# Reading an antibody interface on a cyanovirin-N domain protein

The target is a cyanovirin-N domain-containing protein from Herpotrichiellaceae.

Target sequence: MVRLRLTNNQTGHGVNAEIPLVNHQQPISQFYASSFDSSGKFMINAAELTADFQGVEVVVNAGGQSVTLTTNQNSKQFNGLVDAAHGSILARKA

Starting design, with each chain numbered sequentially: VH: EVQLQQSGAELVRPGASVKLSCTTSGFTITDFVAHWVKQRPEQGLEWIGRLDAYDRDIKYDPKFQGKATITVDTSSNTAYLHLSSLTSEDTAVYYCDGVDWKTITFYWGPGTSVTVSS VL: DIVMTQSPSSLTVTTGEKVTMTCKSSQSYLNSGFQKNFITWYQQKPGQSPKLLIYWTSTRASGVPDRFTGSGSGTDFTLSISGVQAEDLAVYYCQNVYNGRLTFGAGTKLELK

A model of the two together, with the target as the first chain:
């Protein structure tokens, strides 16, 4: 498990979730649906590994963009706000 | 009615403490990112800190570290601002404001007046 | 450590005039990948709480008249009021959000002749 935080800096709301290291894509909705807004969107602009990320690689796909987080690069930003509701996460040992 | 409610005016002595409240009405505080803002008489707005009540994530402006403490009671939909070691510089109106992140709706409270007087 | 600088500090105008006020940040958001800026504008009438006018730099809040227009990019942001009304007498504040922190400008006071 690795802890991944997805954040919307316009509202200031961010959510941590525990992501299994299963080396296949998993839907963002599996872990973050409780933070979707009333229109069913999950608008984010930042991703950060916050726990248990030694030797881990995480790829977050959202809004046609992709960010890659690693032990040494554990915080990344998207280009603007993106809707992550239909996005995916790939988390693996590196 | 959907709004923020804030506690009533406070008249306190220097060196005392005060605890101000901000209650959500018509929505749950766990969907709310709350900010505390200070405004001294005839002055601008100063950010004190914020609370994301969903996971109790709290941040402070460095100028208010040690002066201000933010807490929340989610069962009562109420956020609190505790101010310690009051001086005349703490005489101000204190607002709670923020956003319901589920509806993208912004709220600004009516403010609580604090007067620190000898 | 962002500073928001508003200008002018005050304006005196007559009803029906167009007014423009500016807000400058000490740091650009374009280099951080945020192409939509998070500048918020508030209106505070005498004796009242601040009221949201504009968020996301250019989006009017619900119930705000279309005479209020927000714009800007990089470090320079503008609030314009076309055809000022007597009810627009207020102090206007800009606000930045960065990493969950708010920074306010010092305000622009709008007065009527």

Every structure and every outcome described here is computed by a prediction model; none has been measured in an assay.

## CDR-H2 at target Arg5

The first round makes two edits, VH Asp57 to Phe and VL Val97 to Asn. The pair is a better predicted binder and becomes the parent sequence. Asp57 in CDR-H2 forms a salt bridge with target Arg5; Phe57 instead lies against Arg5 and Thr50. In CDR-L3, Val97 only comes near target Asn9, whereas the Asn97 side chain hydrogen-bonds to that residue's backbone. VH Asp52 also gains a salt bridge with Arg5, and VH Lys59 one with target Glu48. Arg5 therefore keeps acidic partners in Asp52 and Asp55, which may be why position 57 can give up its charge.

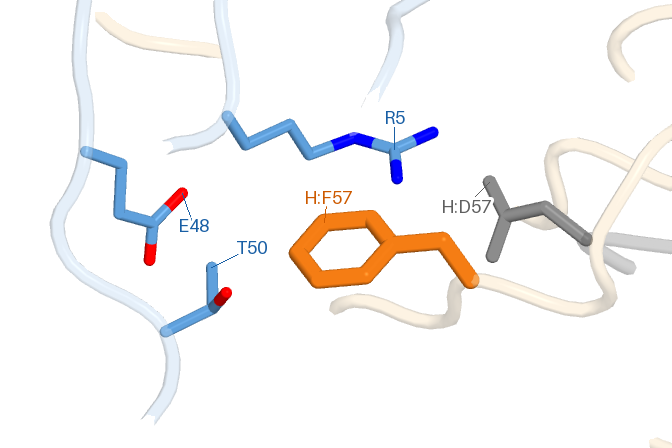
Close-up of VH Asp57 to Phe, with the old side chain in gray, the new one in orange and target residues Arg5, Glu48 and Thr50 in blue. Throughout, dashed lines are the polar contacts of just the one model drawn; some don't hold up in repeat predictions, and the text doesn't count them.

Round two combines VH Asp55 to Asn, VH Phe57 to Glu, VL Trp56 to Gln and VL Asn99 to Ser. By the score it is far inferior to the parent sequence, which stays. Glu57 restores a salt bridge with Arg5, but Asn55 gives one up, its side chain bonding to the backbone of target Gly14 instead, and Asp52 loses its own. In the light chain, Gln56 keeps packing on target Gln10 without the hydrogen bond Trp56 makes there. Ser99 loses Asn99's contacts with target Ser75 and Gln77. The binder also settles differently on the target, so no single edit can be blamed.

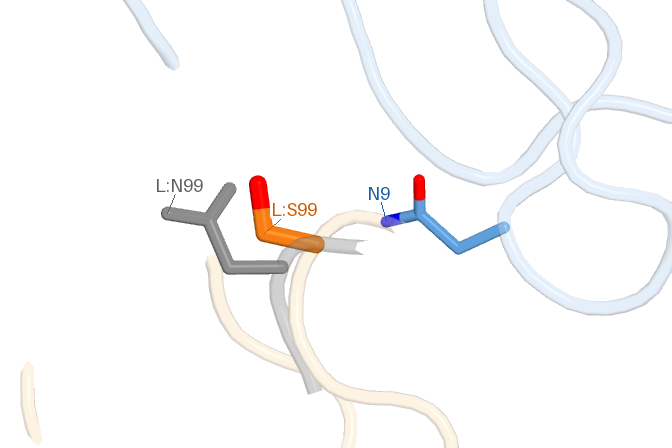
Close-up of VL Asn99 to Ser, with the parent binder laid onto the new pose and target Asn9 drawn.

## From CDR-L1 across to CDR-H2

Next come VH Lys59 to Arg, VH Phe106 to Leu, VL Phe38 to Asp and VL Tyr98 to Arg. Predicted affinity decreases, and the edits are dropped. Arg59 preserves the salt bridge with target Glu48, as expected when one positive charge replaces another. Phe38 packs on target Gln10 and Gly80; Asp38 exchanges that surface for a hydrogen bond to Gln10. Leu106 and Arg98 make no steady contact, though the residues they replace contribute little. The lost packing at position 38 is a plausible cause, but not an isolated one.

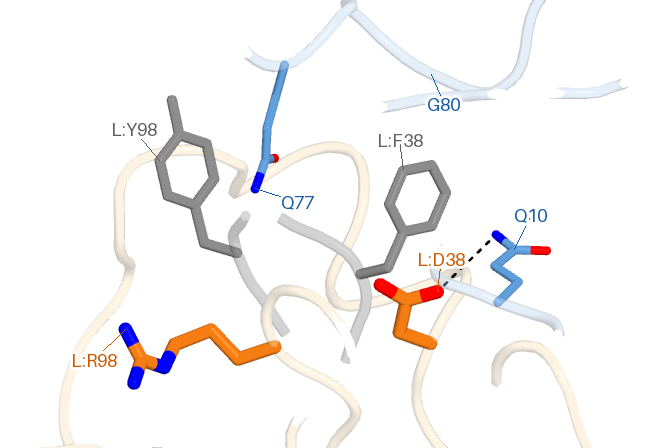
Close-up of VL Phe38 to Asp and VL Tyr98 to Arg, with target residues Gln10, Gln77 and Gly80.

The fourth round tries VH Asp52 to Phe, VH Ile104 to Leu, VL Asn31 to Ile and VL Phe38 to Leu. The result is a large predicted loss, and the parent sequence stands. Asp52 has a salt bridge with target Arg5, a hydrogen bond to His13 and another to the backbone of Gly14. Phenylalanine has neither the charge nor the polar group to replace these, which probably hurts. The model cannot settle on a reliable arrangement for the new complex, so its contacts cannot be read.

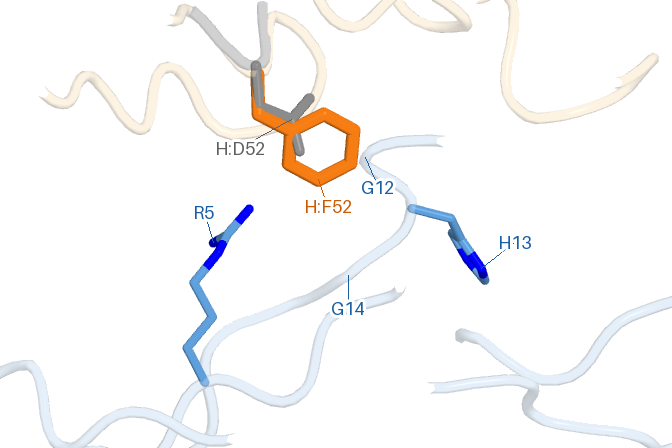
Close-up of VH Asp52 to Phe, with target residues Arg5, Gly12, His13 and Gly14.

In round five the edits are VH Trp101 to Ser, VH Phe106 to His, VL Ser32 to Leu and VL Lys36 to Tyr. This is a poorer predicted binder, and nothing is carried forward. Trp101, in CDR-H3, packs on target Thr11 and His13; the much smaller Ser101 reaches only His13. Tyr36 does well locally, adding packing and a hydrogen bond at target Gln77 while staying on Asn79. His106 and Leu32 find no steady partner. The shrunken side chain at 101 may outweigh the gain at 36.

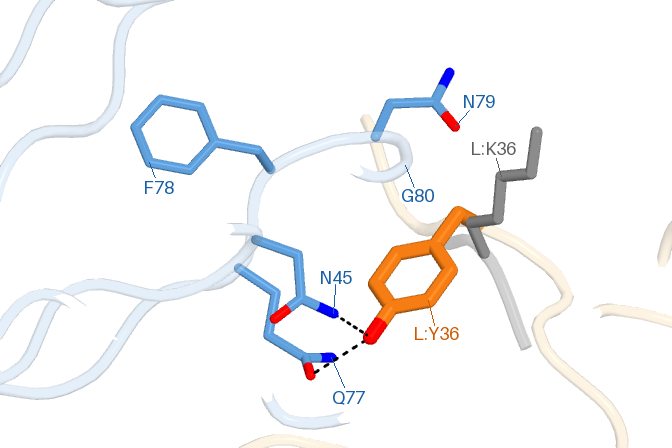
Close-up of VL Lys36 to Tyr, with target residues Asn45, Gln77, Phe78, Asn79 and Gly80.

## Aromatic side chains and CDR-H1 near target His13

Round six brings VH Phe57 to Tyr, VH Trp101 to Lys, VL Tyr98 to Leu and VL Asn99 to Gln. Predicted affinity decreases sharply, leaving the parent sequence in place. Phe57 packs on target Arg5 and Thr50, Trp101 on Thr11 and His13, and Asn99 contacts Ser75 and Gln77. What replaces those contacts is unknown, because the predicted complex is too uncertain to interpret. Lys101 does sacrifice a broad aromatic surface, but the round cannot separate that from the other edits.

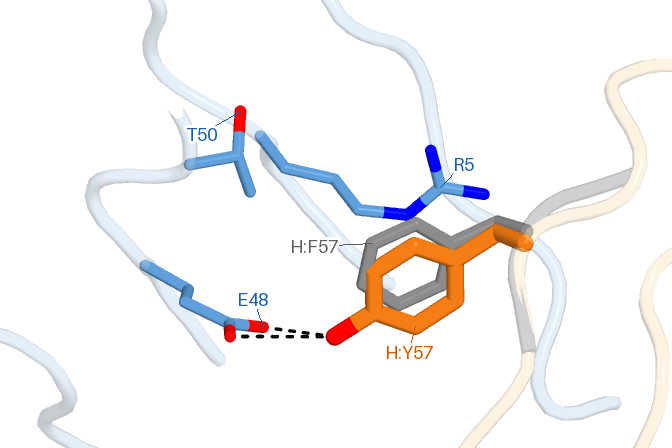
Close-up of VH Phe57 to Tyr, with target residues Arg5, Glu48 and Thr50.

A smaller set follows: VH Val33 to Ser and VL Ser32 to Ile. It is far inferior by the score and goes no further. Val33, in CDR-H1, packs on target Thr11, Gly12 and His13. Ser33 touches only Gly12, adding a side-chain hydrogen bond to its backbone. Ile32 merely approaches target Gln77. Serine's smaller, more polar side chain is a reasonable suspect, since it covers less of this surface.

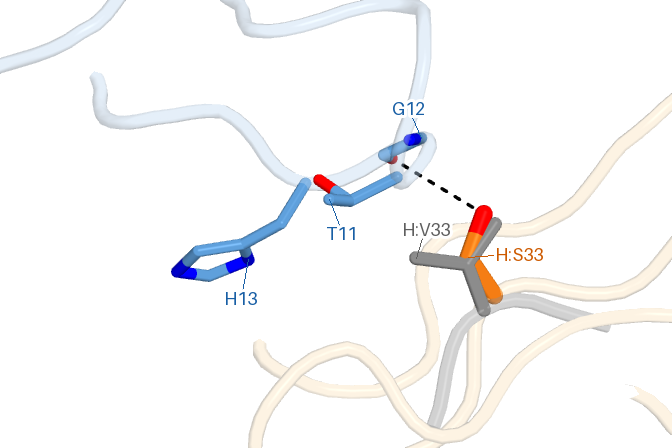
Close-up of VH Val33 to Ser, with target residues Thr11, Gly12 and His13.

## The light-chain edge at target Gln77

Round eight changes VH Val99 to Ile, VL Ser32 to Arg, VL Phe38 to Tyr and VL Tyr98 to Asn. It brings a predicted gain, and all four edits join the parent sequence. Ile99 packs on target Thr11 just as Val99 does. Tyr38 stays on Gln10, leaves Gly80 and adds a hydrogen bond to target Asn45, an option its hydroxyl provides and phenylalanine lacks. Arg32 and the neighboring VL Phe34 now pair backbone to backbone with target Gln77. Asn98, like Tyr98, only comes near Gln77. Which edit matters most is unresolved.

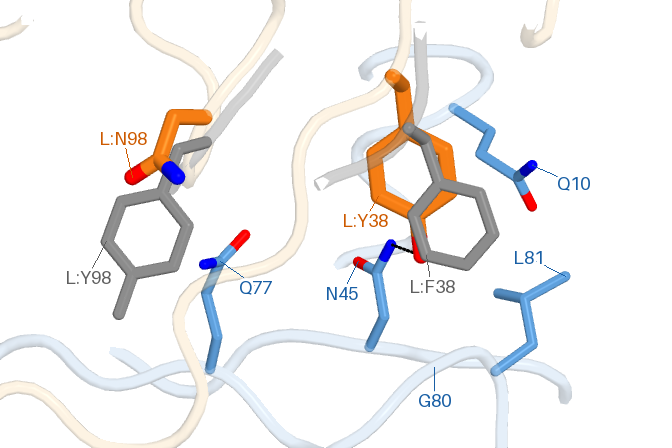
Close-up of VL Phe38 to Tyr and VL Tyr98 to Asn, with target residues Gln10, Asn45, Gln77, Gly80 and Leu81.

The next edits are VH Asp100 to Asn, VL Gln35 to Glu, VL Asn99 to Gly and VL Gly100 to Glu. Together they are superior by the score, and the parent sequence takes them all. The contacts do not explain why. Gly99 gives up Asn99's hydrogen bonds to target Asn9, Ser75 and Gln77, while Glu100 sits near target Glu48, a like charge. Positions 100 in VH and 35 in VL hardly change their surroundings. One visible gain is VL Arg32 packing on Ser75.

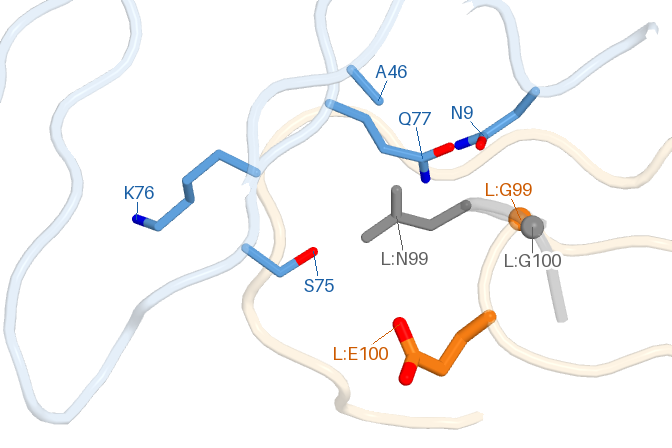
Close-up of VL Asn99 to Gly and VL Gly100 to Glu, with target residues Asn9, Ala46, Ser75, Lys76 and Gln77.

## The heavy-chain center, from target Arg5 to His13

Round ten edits VH Asp55 to Asn, VH Phe57 to Trp, VL Asn31 to Lys and VL Gly33 to Asp. The set is a much poorer predicted binder, so the parent sequence remains. Asn55 again trades the Arg5 salt bridge for a hydrogen bond to the Gly14 backbone. Trp57 still packs on Arg5 but swaps Thr50 for Gly14. Lys31 loses Asn31's hydrogen bond to target Gln73, and Asp33 has no steady contact. The binder shifts, and the salt bridges from Asp52 and Lys59 disappear too. Neutralizing position 55 likely weakens the hold on Arg5.

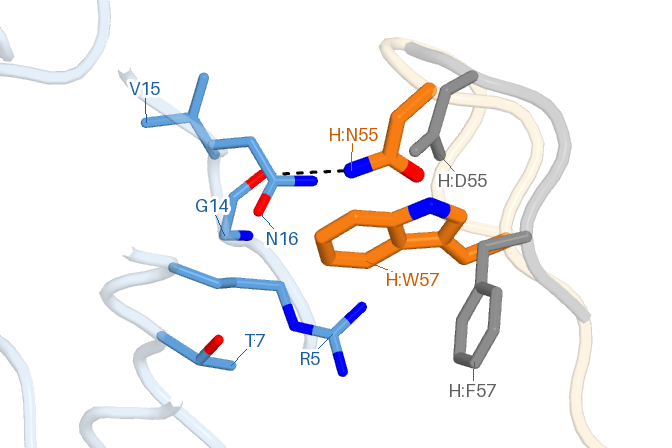
Close-up of VH Phe57 to Trp and VH Asp55 to Asn, with the parent binder laid onto the new pose and target residues Arg5, Thr7, Gly14, Val15 and Asn16.

Round eleven pairs VH Val33 to Leu with VL Arg32 to Tyr. A predicted loss follows, and neither edit is kept. Leu33 holds on to target Gly12 but no longer packs on His13. Tyr32 only nears Gln73 and Lys76, without Arg32's packing on Ser75 and Gln77 or its backbone pairing with Gln77. Phe34 beside it loses its backbone bonds to Gln77 as well. Both chains lose contacts, so the cause stays open.

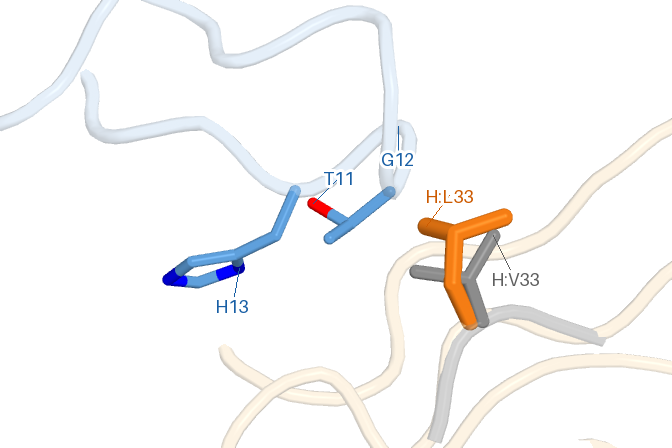
Close-up of VH Val33 to Leu, with target residues Thr11, Gly12 and His13.

Leu33 returns in round twelve, with VH Tyr54 to Trp, VH Trp101 to Phe and VL Gly99 to Ala. Predicted affinity falls a long way, and the parent sequence is unchanged. Leu33 again misses His13. Trp54 and Phe101 reproduce the contacts of the side chains they replace, and Ala99 merely approaches target Thr7 and Asn9. VL Phe34 loses its backbone bonds to Gln77. The listed contacts do not account for so large a drop.

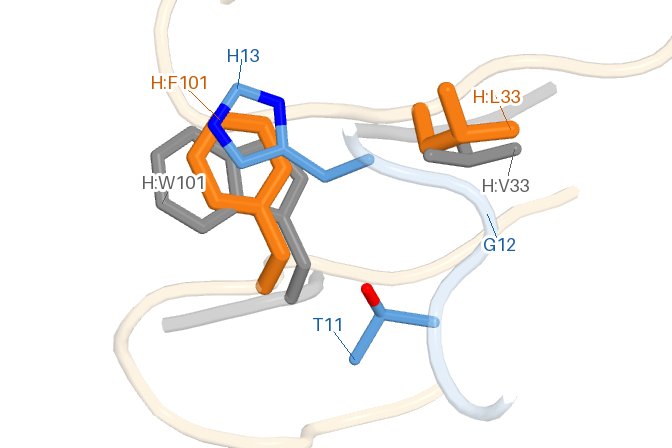
Close-up of VH Val33 to Leu and VH Trp101 to Phe, with target residues Thr11, Gly12 and His13.

Round thirteen takes VH Arg50 to Gly, VH Asp52 to Glu, VL Arg32 to Val and VL Phe34 to Met. It is far inferior by the score and is set aside. Glu52 keeps the hydrogen bond to target His13 but loses both the Arg5 salt bridge and the bond to the Gly14 backbone. The charge is the same, so the longer side chain may be what fits poorly. Val32 and Met34 abandon the contacts with Gln77, Gly50 touches nothing steadily, and the whole binder moves.

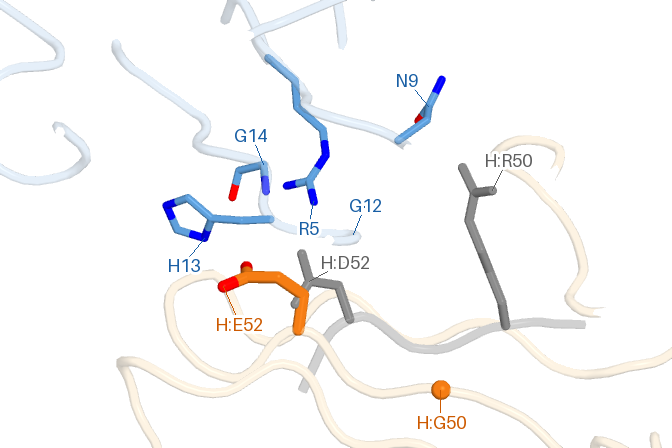
Close-up of VH Asp52 to Glu and VH Arg50 to Gly, with target residues Arg5, Asn9, Gly12, His13 and Gly14.

## The flanks: CDR-L1, CDR-L3 and the edge of CDR-H2

The fourteenth set is VH Ile99 to Gln, VH Trp101 to Thr, VL Phe34 to Asn and VL Gly99 to His. It gives a large predicted loss, and the parent sequence holds. Gln99 still packs on target Thr11, but Thr101 keeps only His13. Phe34 packs on target Phe78 and Asn79 and bonds to Gln77 through its backbone; Asn34 only comes near Asn79 and Gly80. Replacing a large aromatic with a small polar group probably costs packing here. The binder also shifts.

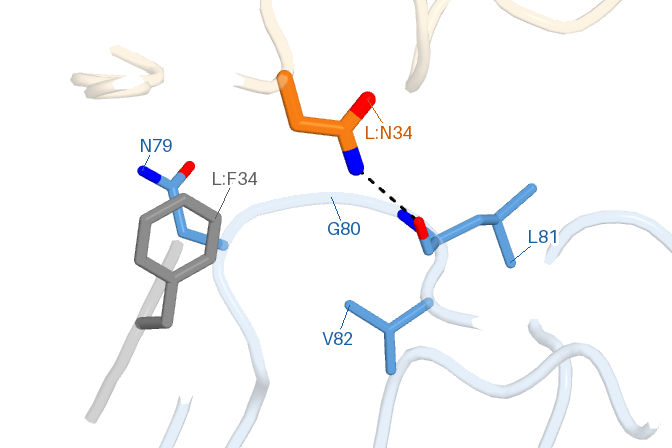
Close-up of VL Phe34 to Asn, with the parent binder laid onto the new pose and target residues Asn79, Gly80, Leu81 and Val82.

Round fifteen has VH Phe57 to Leu and VL Gly99 to Gln. The pair is a far poorer predicted binder and is not adopted. Gln99 gains packing on target Asn9 and a side-chain hydrogen bond to its backbone. Leu57, however, only skirts Arg5 and loses Thr50, perhaps because it lacks a flat aromatic ring. The pose changes, breaking the Lys59 salt bridge and Arg32's contacts with Ser75 and Gln77.

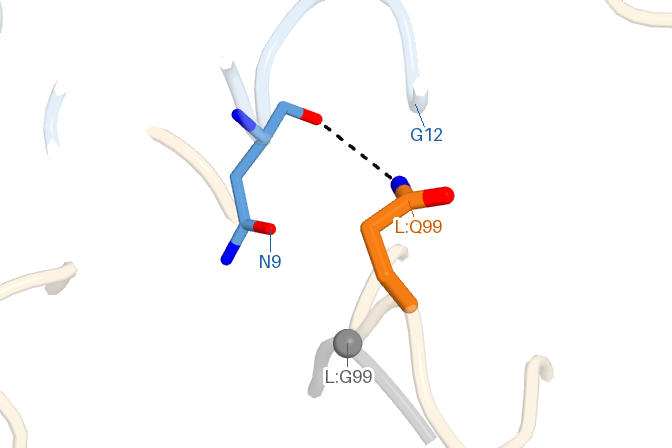
Close-up of VL Gly99 to Gln, with the parent binder laid onto the new pose and target residues Asn9 and Gly12.

Round sixteen joins VH Lys59 to Ala and VL Arg32 to Glu. Predicted affinity decreases greatly, and the parent sequence is retained. Ala59 cannot form the salt bridge with target Glu48, having no charge. Glu32 finds no steady partner where Arg32 packs on Ser75 and Gln77. The binder moves, and Asp52 loses its salt bridge with Arg5. Either edit could be responsible.

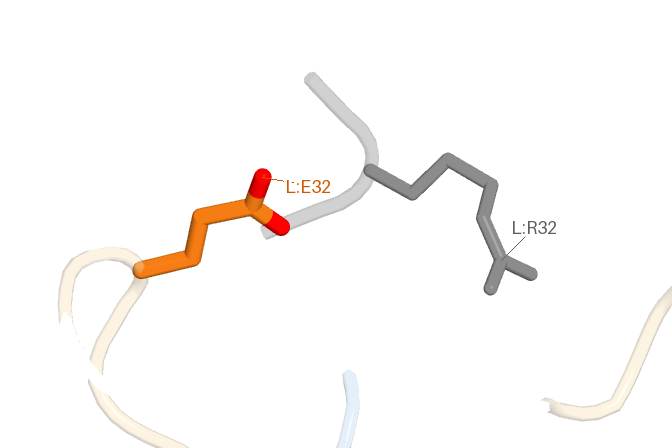
Close-up of VL Arg32 to Glu, with the parent binder laid onto the new pose and no target residue close enough to be drawn.

Round seventeen edits VH Asp55 to Glu and VL Asn98 to Val. By the score it is far inferior, and neither edit is retained. Glu55 leaves Arg5 to pack on target Val15 and Asn16, with a side-chain hydrogen bond to the Asn16 backbone. As at position 52, the extra length seems to misplace the charge. Val98 makes no steady contact, and Arg32 and Phe34 lose their backbone pairing with Gln77.

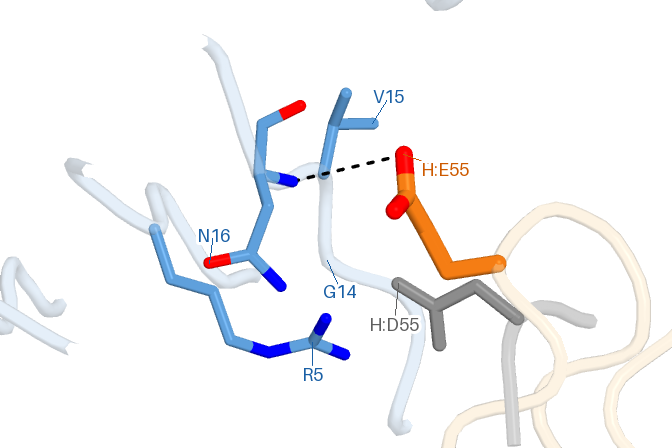
Close-up of VH Asp55 to Glu, with target residues Arg5, Gly14, Val15 and Asn16.

The overall best is the parent sequence left by round nine, predicted to be far superior to the starting design.

Final design: VH: EVQLQQSGAELVRPGASVKLSCTTSGFTITDFVAHWVKQRPEQGLEWIGRLDAYDRFIKYDPKFQGKATITVDTSSNTAYLHLSSLTSEDTAVYYCDGINWKTITFYWGPGTSVTVSS VL: DIVMTQSPSSLTVTTGEKVTMTCKSSQSYLNRGFEKNYITWYQQKPGQSPKLLIYWTSTRASGVPDRFTGSGSGTDFTLSISGVQAEDLAVYYCQNNNGERLTFGAGTKLELK

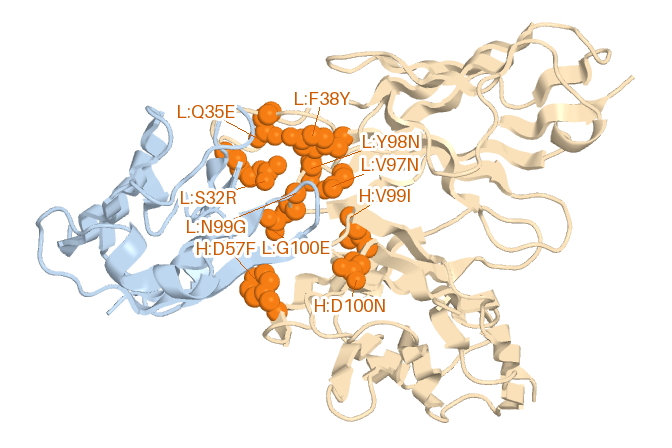
The whole final complex, with the target in pale blue, the binder in pale orange and the side chains that differ from the start as orange spheres.

## What this target wants from a binder

The predictions favor a compact acid at VH 52 and 55, facing target Arg5. Asn or Glu at 55, and Phe or Glu at 52, appear only in losing sets. Phe suits VH 57, where Glu, Tyr, Trp and Leu all accompany losses. A positive charge at VH 59 serves target Glu48: Arg keeps that bridge, while Ala loses it.

Around target Thr11 to His13, the predictions favor Val at VH 33 and Trp at VH 101. Smaller side chains at 101 can lose Thr11, although Phe keeps the same contacts in a losing set. Ile at VH 99 is compatible with a gain, but not proven to cause it.

On the light chain, Arg at 32 and Phe at 34 support the edge at Gln77, and Tyr at 38 covers Gln10. Asn at 97 reaches the Asn9 backbone. Gly at 99 is accepted, though its benefit is unexplained, as is that of Glu at 100 near Glu48.

What to avoid is removing charge opposite Arg5 or Glu48, or trimming the aromatic surfaces. Since every round combines edits, these remain preferences, not isolated effects.